# Antibody Fv against the molybdopterin synthase sulfur carrier subunit

Target, the molybdopterin synthase sulfur carrier subunit from unclassified Spirochaetota: MKITIKTFASLRDAAGFDEKEIIVPEGITIDEVVRRLSVSFEGLAARKGSLLYAVNEEYARPDTVLAEGDILAMFPPVSGG

Starting antibody Fv, VH and VL, each numbered sequentially: VH: EVQLVESGGSVVQPGRALRLSCAASGISLSDYFLYWVRQAPGKGLEWLGYIFSEGGNVYYADSVKGRFTISRDNSKNTLYLQMNSLRIEDTAVYYCAKDFPGESSSFFAMDVWGQGTTVTVSS VL: QSVLTQPRSVSGSPGQSVTISCTGTSSDVGRFSFVSWYQQHPGKAPKFMIYDDSNRPSGVPDRFSGSKSGNTASLIISGLQAEDEADYYCSSVGSSNTIVFGGGTQLTVL

This is the structural model for those sequences.
């Protein structure tokens, strides 16, 4: 299935992209997608445990199963909180 | 150097079972999807299935679904293929492969392959 | 039955260029994008040659290139050498979490 990954704020520099379409297996979770991205993007790997996620503009947990056409947004944590 | 090495291939009669192993060196398999692919004598490549990096999710080709089971043991850096109810048409060289994360936009590219292990099903 | 169609064989002379085609149909493949190519010498495992239609992994000579237009992907081998004589397979994502391979193309260097 095809999904779109969007990165925001400082995460764009760490990931090296703002938006990317990828082809993934049906039934994949956010965790598995982030694991693959973290293999290639060390800056992303360093932040993985603290990232926030949204699927189609709604906050999502890492164990959320993605669907065809979903937009997965990834955010760094807000500092100063 | 990254290497995958398959083992366990042999000559068996129809209806029997075999277990193949794929051991990795030079890399930890725990972050990769892993694949089994076979090639019958004189034929092309046939994908058999894949398993997610932490296990749990496994997908099979229709030709082997219900007869073959893919599993992995990340602590042993090893992928397995349990083959039950073997048929003559299962005769092939069996390869394991790992996915190519990073620059690829597809989870379905296979960058490192083992050299294969031969299974012959014959009466 | 292969859902990716490749010519059975192609041939070329040393120093020339050859093109190996891989054609998918939208009804049979589910998705014909991010095509990969593999080279296989007799008795050997497949070797990863092209990913994402046109990208070369590290260590693959630049005389190997890939392209895709519509439902046809192409592997182009320029400056053909004797060691390029091998079987070549394309692959793509099939439907329902499957991977499909083309039937393979035997390249002969004359």
């Amino acid at each position: 299935m095809k999904i779109t990954i969007k990165t925001f704020a400082s995460l764009r520099d760490a990931a090296g992209f703002d938006e990317k379409e990828i082809i993934v297996p049906e039934g994949i979770t956010i965790d598995e997608v982030v694991r693959r991205l973290s293999v290639s993007f060390e800056g992303l790997a360093a932040r993985k445990g603290s990232l926030l996620y949204a699927v189609n503009e709604e906050y999502a947990r890492p164990d959320t199963v993605l669907a065809e056409g979903d937009i997965l947004a990834m955010f760094p944590p807000v500092s100063g909180g | 150097e990254v290497q995958l090495v398959e083992s366990g291939g042999s000559v068996v009669q129809p209806g029997r079972a075999l277990r193949l192993s794929c051991a990795a060196s030079g890399i930890s398999l725990s972050d990769y999807f892993l694949y089994w692919v076979r090639q019958a004598p004189g034929k092309g490549l046939e994908w058999l299935g894949y398993i997610f990096s932490e296990g749990g999710n496994v997908y099979y080709a229709d030709s082997v679904k219900g007869r073959f089971t893919i599993s992995r043991d990340n602590s042993k850096n090893t992928l397995y293929l349990q083959m039950n109810s073997l048929r003559i048409e299962d005769t092939a060289v069996y390869y394991c492969a790992k996915d190519f994360p990073g620059e690829s936009s597809s989870f379905f590219a296979m960058d490192v392959w083992g050299q294969g292990t031969t299974v012959t099903v014959s009466s | 039955q292969s859902v990716l169609t490749q010519p059975r064989s192609v041939s070329g002379s040393p120093g020339q260029s050859v093109t190996i085609s891989c054609t998918g149909t939208s009804s049979d493949v589910g998705r014909f994008s991010f095509v990969s190519w593999y080279q296989q010498h007799p008795g050997k495992a497949p070797k990863f040659m092209i990913y994402d239609d046109s990208n070369r992994p590290s260590g693959v000579p630049d005389r190997f290139s890939g392209s895709k237009s519509g439902n046809t992907a192409s592997l182009i081998i320029s400056g053909l050498q004797a060691e390029d004589e091998a079987d070549y397979y394309c692959s793509s994502v099939g439907s329902s979490n499957t991977i499909v391979f083309g039937g393979g193309t035997q390249l002969t260097v004359l």

Every statement about binding here was inferred from predicted structures; nothing was measured.

## The VL edge and its VH neighbors

The first mutant carried four substitutions: isoleucine in place of Phe33 (VH, CDR-H1), aspartate in place of Gly102 (VH, CDR-H3), serine in place of Arg31 (VL, CDR-L1) and glycine in place of Asn97 (VL, CDR-L3). In the parent, Phe33 packed against the target's Pro25, Gly102 made a backbone hydrogen bond to Ser40, and Arg31 only grazed Met1. Asn97 lay against Pro25 and Glu26, its side chain hydrogen-bonded to the Glu26 backbone. The modeled complex suggested that these changes, versus the parent, greatly loosened binding to the target. No trustworthy complex emerged, so new contacts could not be read. Glycine has no side chain to replace the Asn97 hydrogen bond, which may have contributed. The parent stayed.

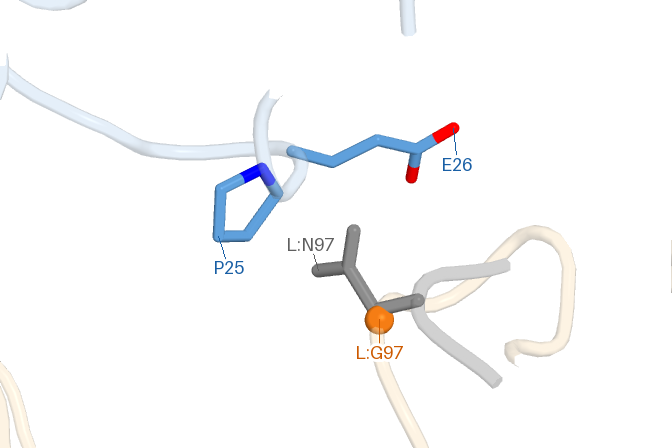
Close-up of glycine in place of VL Asn97, with the old side chain in gray, the new residue in orange and the target's Pro25 and Glu26 in blue. Here and below, any dashes link polar atoms that lie close in one sampled model; only those that persist from model to model count as bonds in the text.

The next mutant combined arginine in place of Tyr59 (VH, CDR-H2), glutamine in place of Phe100 (VH, CDR-H3) and lysine in place of VL Asn97. The Tyr59 and Asn97 side chains had both hydrogen-bonded to the Glu26 backbone, while Phe100 used its own backbone to reach the target's Arg36. Modeling suggested that, upon these substitutions, the binder lost much of its affinity for the target. Again the model was too uncertain to show contacts. Positive charges near acidic Glu26 might have looked favorable, so charge does not explain the result. The parent was kept.

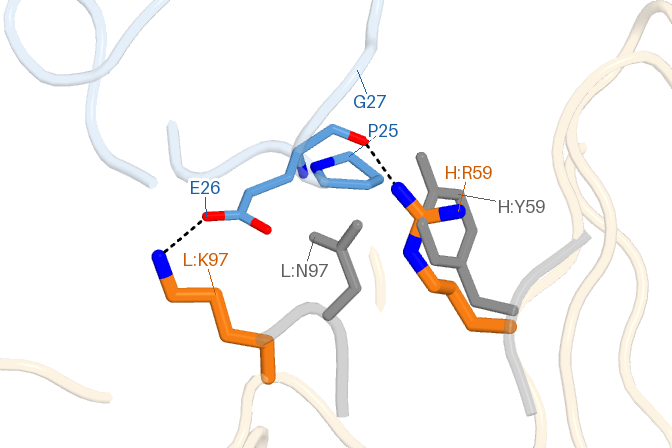
Close-up of lysine in place of VL Asn97 and arginine in place of VH Tyr59, near the target's Pro25, Glu26 and Gly27.

A third mutant had glycine in place of VH Ser53 (CDR-H2), aspartate in place of VH Ser104 (CDR-H3) and alanine in place of VL Phe34 (CDR-L1). Ser53 had hydrogen-bonded to the target's Glu32 and Phe34 had packed on Ile23; Ser104 had no steady contact. Relative to the parent, the changes made the binder a poorer predicted binder of the target, by a plain margin. Gly53 and Ala34 now only brushed Glu32 and Ile23, and Asp104 skimmed Lys20 and Ile22. The likely reason is the loss of a hydroxyl and an aromatic ring, though their shares cannot be separated. The parent stayed.

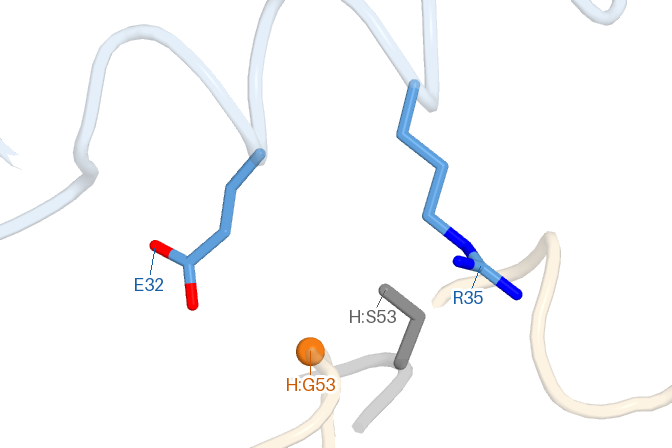
Close-up of glycine in place of VH Ser53, with the target's Glu32 and Arg35.

## CDR-H2 and the tip of CDR-H3

This mutant put arginine in place of Asn57 (CDR-H2), valine in place of Pro101 and glycine in place of Ser104 (both CDR-H3), all in VH. Asn57 had touched the target's Gly27 only lightly, Pro101 had packed on Arg36 and Val39, and Ser104 had made no steady contact. With these substitutions made, the binder was predicted to grip the target more tightly than the parent did. Arg57 formed a salt bridge with Glu32, and its side chain hydrogen-bonded to the Gly27 backbone. Val101 kept the Pro101 contacts, and Gly104 lightly touched Lys20, Ile22 and Phe41. Nearby, Glu103 packed on Phe41, the Ser105 backbone bonded to Arg36 and the Ser106 side chain to the Ile23 backbone, while Ser53 lost its bond to Glu32. The opposite charges of Arg57 and Glu32 probably helped. This mutant became the parent.

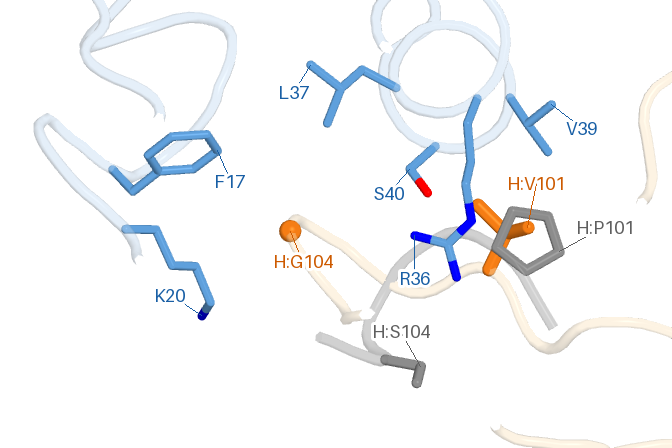
Close-up of valine in place of VH Pro101 and glycine in place of VH Ser104, with the target's Arg36, Val39 and Ser40 among the residues drawn.

Four VH substitutions followed: threonine in place of Ser28, leucine in place of Phe33, glycine in place of Glu54 and aspartate in place of Gly102. Ser28 had no steady contact, Phe33 packed on the target's Pro25, Glu54 packed on and formed a salt bridge with Arg35, and Gly102 made its backbone bond to Ser40. Taken on its own, this variant may well bind the target far less tightly than the parent, according to the prediction. The model gave no reliable placement. Glycine removes the negative charge that had faced Arg35, a plausible part of the loss. The parent remained.

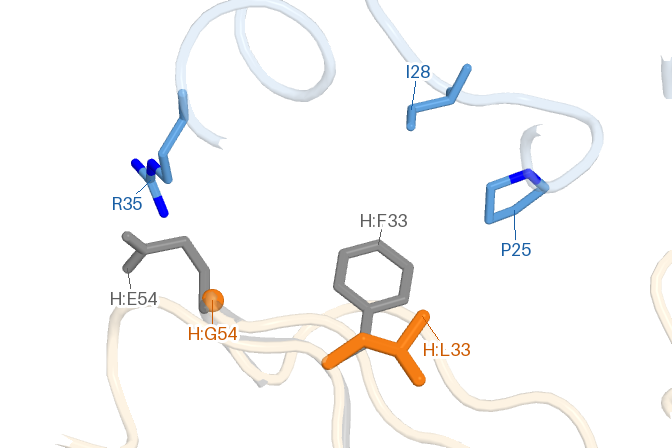
Close-up of leucine in place of VH Phe33 and glycine in place of VH Glu54, the variant laid onto the earlier design's pose, with the target's Pro25, Ile28 and Arg35.

Another VH mutant had glutamate in place of Asp31, serine in place of Tyr50, tyrosine in place of Gly102 and valine in place of Phe107. Asp31 had packed on the target's Val39, Tyr50 on Pro25, and Gly102 had bonded to Ser40. Phe107 had paired backbone to backbone with Ile23 while its ring packed on Val24, Pro25, Ile28 and Arg36. Against the target, these changes made for a much worse predicted binder. The antibody settled in a different pose. Glu31 formed a salt bridge with Arg35 and a backbone bond to Arg36, but the other three new residues had no steady contact. The smaller side chains at 50 and 107 offered less nonpolar surface, which may have weakened the original placement. The parent was retained.

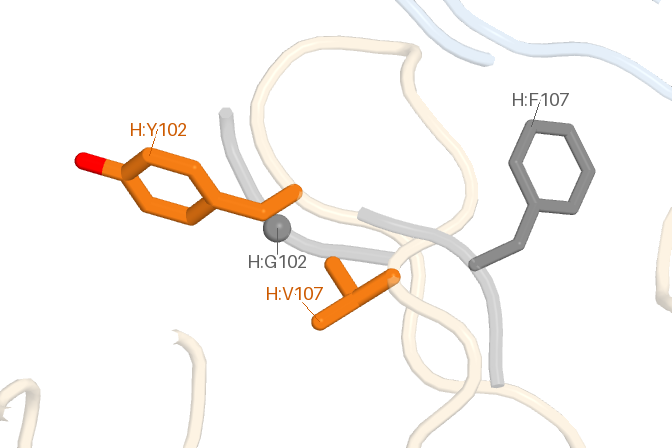
Close-up of valine in place of VH Phe107 and tyrosine in place of VH Gly102, with the old binder laid onto the new pose and no target residue close enough to be drawn.

## The aromatic base of CDR-H3 and the CDR-H2 charges

Here tryptophan in place of VH Phe100 and methionine in place of VH Phe108 were joined by isoleucine in place of VL Val93 (CDR-L3). Phe100 had made a backbone bond to the target's Arg36, Phe108 had packed on Ile23, Val24 and Pro25, and Val93 had packed on Ile23. The modeled complex suggested that the trio, versus the parent, greatly loosened binding to the target. Trp100 and Ile93 kept only faint contact, and Met108 had none. Ser53 regained its bond to Glu32, but Arg57 lost its salt bridge there, the bonds from Gly102 and Ser106 disappeared, and Glu54 sat near like-charged Asp31 of the target, though its backbone bonded to Glu32. Methionine lacks an aromatic ring, a possible reason for the lost packing at 108. The parent stayed.

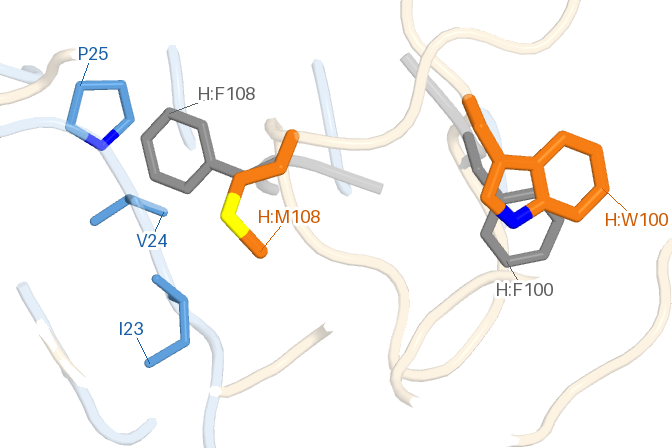
Close-up of methionine in place of VH Phe108 and tryptophan in place of VH Phe100, with the target's Ile23, Val24 and Pro25.

The following mutant placed leucine at both VH Phe52 and VH Glu54, and isoleucine in place of VL Phe34. Phe52 had packed on the target's Pro25 and Glu32, Glu54 had packed on and paired with Arg35, and Phe34 had packed on Ile23. Modeling suggested that, upon these substitutions, the binder roughly retained its affinity for the target. Leu52 kept Glu32 but not Pro25, Leu54 kept its packing without the salt bridge, and Ile34 still covered Ile23. VL Arg31 gained a salt bridge with Glu26, which may have offset the charge pair lost at 54. The parent was not replaced.

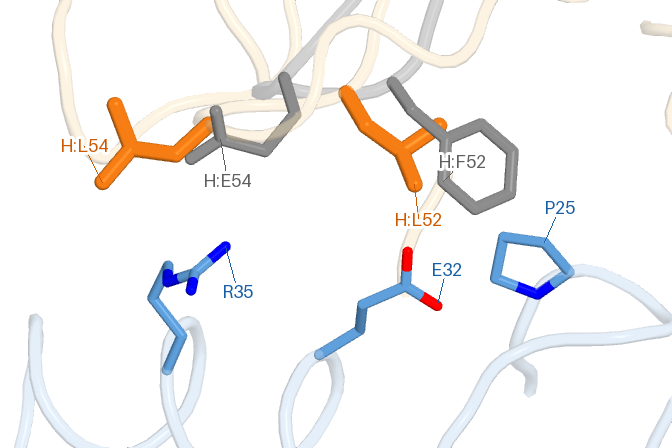
Close-up of leucine in place of VH Glu54 and VH Phe52, with the target's Pro25, Glu32 and Arg35.

Next came tyrosine in place of Arg57, methionine in place of Ser106 and methionine in place of Phe108, all in VH. Arg57 held the target's Glu32 and the Gly27 backbone. Ser106 packed on Ile23, bonded to its backbone through the side chain, and reached Arg36 through its own backbone. Phe108 covered Ile23, Val24 and Pro25. Relative to the parent, the changes made the binder a far poorer predicted binder of the target. No dependable complex was obtained. Tyrosine carries no positive charge to pair with Glu32, one likely cost among several. The parent stayed.

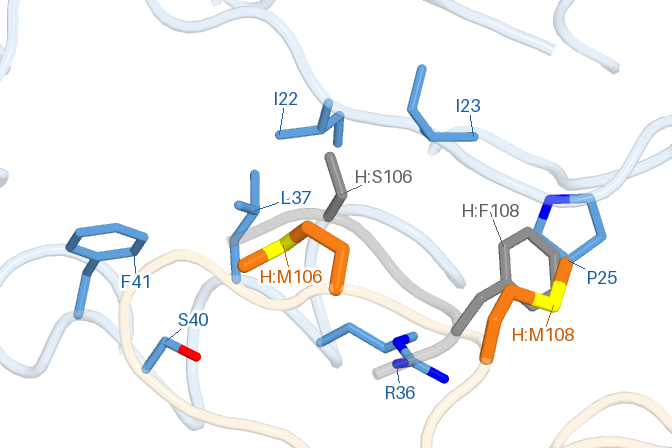
Close-up of methionine in place of VH Ser106 and VH Phe108, with the target's Ile23, Pro25 and Arg36 among the residues drawn.

Four more VH substitutions were combined: tryptophan in place of Tyr32, aspartate in place of Ser53, tryptophan in place of Glu54 and leucine in place of Arg57. Tyr32 had packed on the target's Val39, Ser53 had hydrogen-bonded to Arg35, Glu54 had paired with Arg35, and Arg57 with Glu32. With these made, the binder was predicted to grip the target far more loosely than the parent did. The placement was too uncertain to interpret. Leucine and tryptophan cannot replace the two charge pairs, which probably mattered. The parent remained.

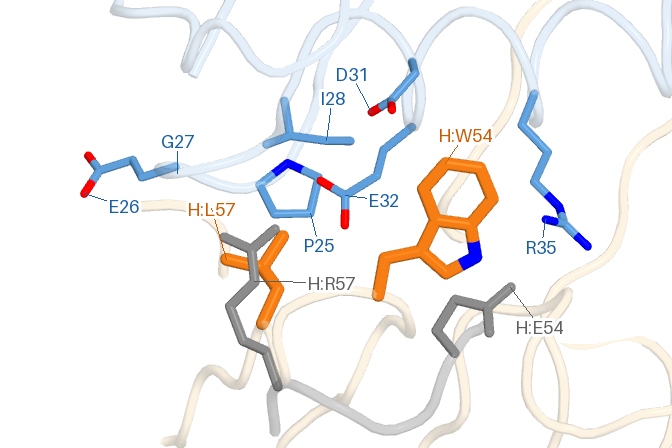
Close-up of leucine in place of VH Arg57 and tryptophan in place of VH Glu54, with the target's Gly27, Glu32 and Arg35 among the residues drawn.

## CDR-L1 over Ile23 and the CDR-H3 strand

This mutant had threonine in place of VH Ser28, glycine in place of VL Val29 and valine in place of VL Phe34. Only Phe34 had a steady contact, packing on the target's Ile23. Taken on its own, the variant may well bind the target more tightly than the parent, by prediction. Val34 still packed on Ile23, Thr28 and Gly29 touched nothing steadily, and VH Phe33 lost its packing on Pro25. The contacts do not explain the gain. This mutant became the parent.

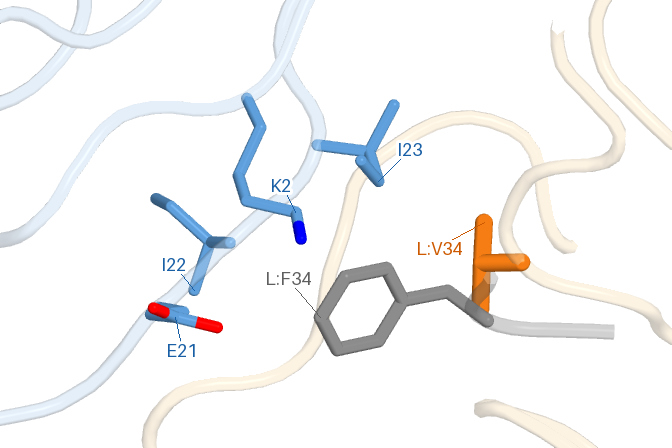
Close-up of valine in place of VL Phe34, with the target's Ile23 among the residues drawn.

Three neighboring VH positions then changed: proline in place of Ser105, glycine in place of Ser106 and tryptophan in place of Phe108. Ser105 had made a backbone bond to the target's Arg36; Ser106 and Phe108 held the contacts described above. Against the target, the changes made for a much worse predicted binder. Pro105 paired with the Ile23 backbone, but Phe107 lost its own pairing there, and Gly106 only grazed Arg36. Trp108 kept all of Phe108's packing, and Phe52 gained contact with Ile28. Glycine has no hydroxyl to replace the Ser106 side-chain bond, a likely contributor. The parent stayed.

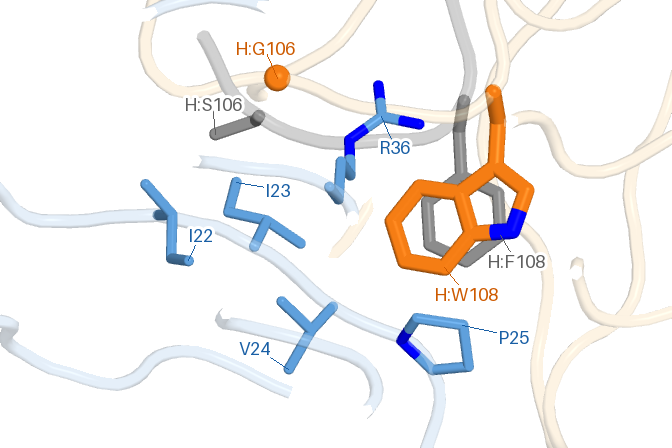
Close-up of tryptophan in place of VH Phe108 and glycine in place of VH Ser106, with the target's Ile23, Pro25 and Arg36 among the residues drawn.

Another VH mutant carried leucine in place of Asp99, glutamine in place of Gly102, threonine in place of Ser105 and tyrosine in place of Ser106. Asp99 had formed a salt bridge with the target's Arg36, Gly102 was only just touching Ser40, and Ser105 and Ser106 kept their bonds to Arg36 and Ile23. The modeled complex suggested that the set, versus the parent, greatly loosened binding to the target. No firm contacts could be assigned. Uncharged leucine cannot pair with Arg36, which may be part of the reason. The parent was kept.

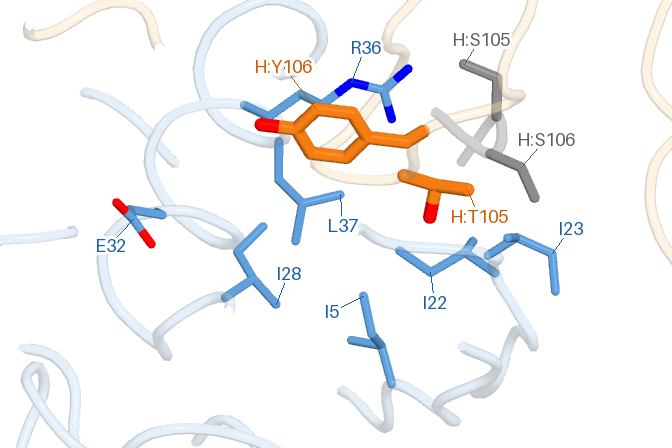
Close-up of tyrosine in place of VH Ser106 and threonine in place of VH Ser105, the variant laid onto the earlier design's pose, with the target's Ile23 and Arg36 among the residues drawn.

## The CDR-H3 tip, CDR-L1 and the central aromatics

The next mutant had arginine in place of VH Glu103, histidine in place of VH Ala109, arginine in place of VL Gly30 and proline in place of VL Ser33. Glu103 had lightly touched the target's Lys20, Ser40 and Phe41, and Ser33 had brushed Ile23; Ala109 and Gly30 had no steady contact. Modeling suggested that, upon these substitutions, the binder gained affinity for the target. The Arg103 side chain hydrogen-bonded to the Ala14 backbone, Pro33 packed on Ile23, Arg30 faintly touched Glu26, and His109 made no steady contact. The new polar bond and nonpolar packing plausibly helped, in unknown proportions. This mutant became the parent.

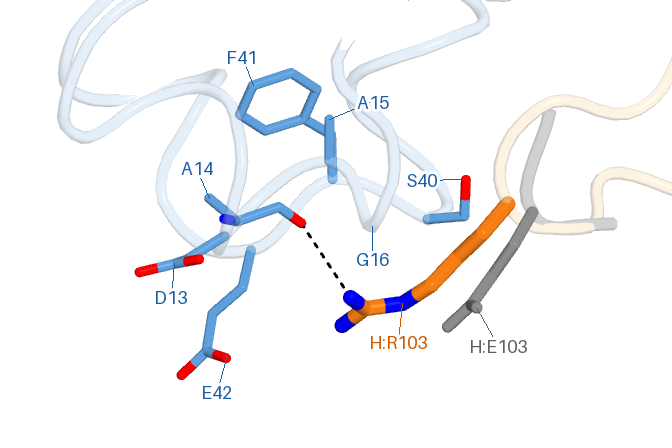
Close-up of arginine in place of VH Glu103, with the target's Ala14 among the residues drawn.

Leucine in place of VH Tyr50, asparagine in place of VH Phe107 and glutamine in place of VL Asn97 were then combined. Tyr50 now barely reached the target's Pro25, while Phe107 and Asn97 kept their earlier contacts. Relative to the parent, the changes made the binder a far poorer predicted binder of the target. The pose shifted. Leu50 packed on Pro25, and Gln97 kept its side-chain bond to the Glu26 backbone but lost Pro25. Asn107 kept only the backbone pairing with Ile23. Glu54 no longer packed on Arg35, and Arg57 lost its salt bridge with Glu32. Polar asparagine is a poor substitute for a ring among Val24, Pro25 and Ile28, a probable contributor. The parent stayed.

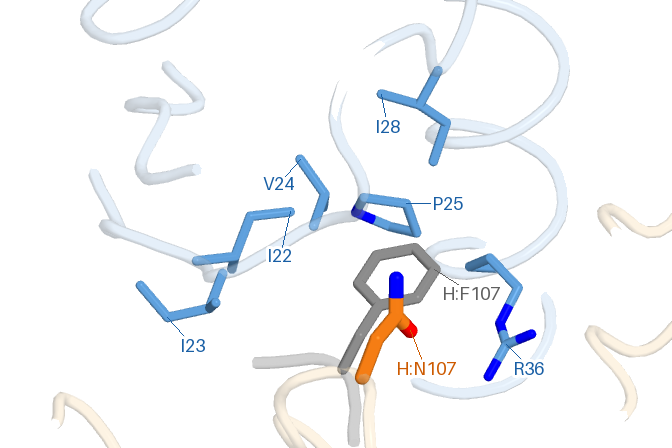
Close-up of asparagine in place of VH Phe107, with the target's Ile23, Val24, Pro25, Ile28 and Arg36 among the residues drawn.

A further mutant placed alanine at VH Ser106, isoleucine at VH Phe108 and phenylalanine at VL Arg30. Ser106 and Phe108 had their established contacts with the target, and Arg30 only skimmed Glu26. With these made, the binder was predicted to grip the target more loosely than the parent did, a plain but not drastic loss. Ala106 kept its packing and backbone bond but not the side-chain bond; Ile108 and Phe30 had no steady contact. Asp31 gained a salt bridge with Arg35, and Phe33 and Tyr50 packed on Pro25, while Ser105 lost a bond to Arg36 and Phe107 its packing on Ile28 and Arg36. The missing hydroxyl at 106 and ring at 108 probably outweighed those gains. The parent remained.

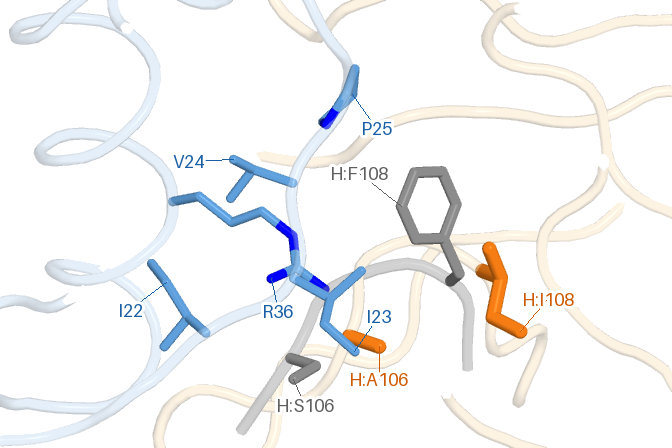
Close-up of alanine in place of VH Ser106 and isoleucine in place of VH Phe108, with the target's Ile23, Val24, Pro25 and Arg36 among the residues drawn.

## The final design

The best design overall was the mutant that introduced VH Arg103 and VL Pro33, on top of the two earlier sets of substitutions carried forward. It was predicted to bind far better than the starting Fv.

Final design, VH and VL: VH: EVQLVESGGSVVQPGRALRLSCAASGITLSDYFLYWVRQAPGKGLEWLGYIFSEGGRVYYADSVKGRFTISRDNSKNTLYLQMNSLRIEDTAVYYCAKDFVGRGSSFFHMDVWGQGTTVTVSS VL: QSVLTQPRSVSGSPGQSVTISCTGTSSDGRRFPVVSWYQQHPGKAPKFMIYDDSNRPSGVPDRFSGSKSGNTASLIISGLQAEDEADYYCSSVGSSNTIVFGGGTQLTVL

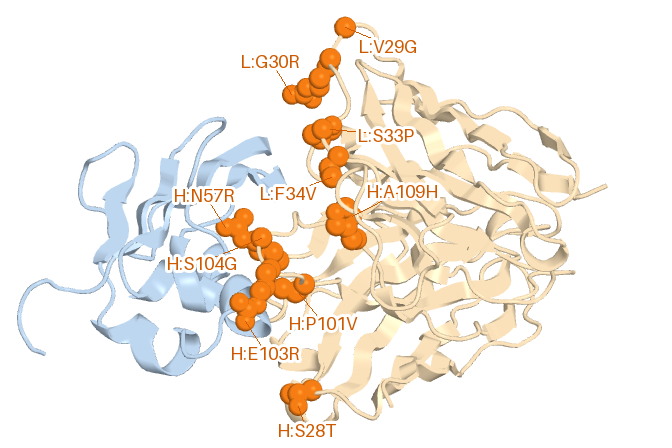
The whole final complex, with the target in pale blue, the binder in pale orange and the side chains that differ from the start as orange spheres.

## What this target wants from a binder

The predictions favored an aromatic, nonpolar center in CDR-H3. VH Phe107 and Phe108 covered Ile23, Val24 and Pro25, and every mutant that replaced either one scored worse. Tryptophan at 108 kept the packing, however, so its neighbors may have caused that failure. Ser106 looked best left as serine, small and able to hydrogen-bond: glycine, alanine, methionine and tyrosine all appeared in weaker mutants. Gly102 also looked best kept, since aspartate, tyrosine and glutamine fared no better there, always alongside other changes.

Around this center, the predictions favored charges that complement the target: Arg57 facing Glu32, and Asp99 facing Arg36. Glu54 suited Arg35, but leucine there was tolerated in one combination, so that charge seems helpful rather than essential. At the CDR-H3 tip, Arg103 could reach the Ala14 backbone.

On VL, position 34 favored a modest nonpolar side chain over Ile23. Valine came with a gain, isoleucine with no change and alanine with a loss. Pro33 added to that surface. Asn97 was best left alone, as glycine, lysine and glutamine all came in much weaker mutants, even though glutamine kept the hydrogen bond.

What to avoid, on these predictions, is removing the central rings, stripping out paired charges, or changing several CDR-H3 contact residues at once. Because substitutions were made in groups, each of these lessons remains an inference about a position, not a proven effect.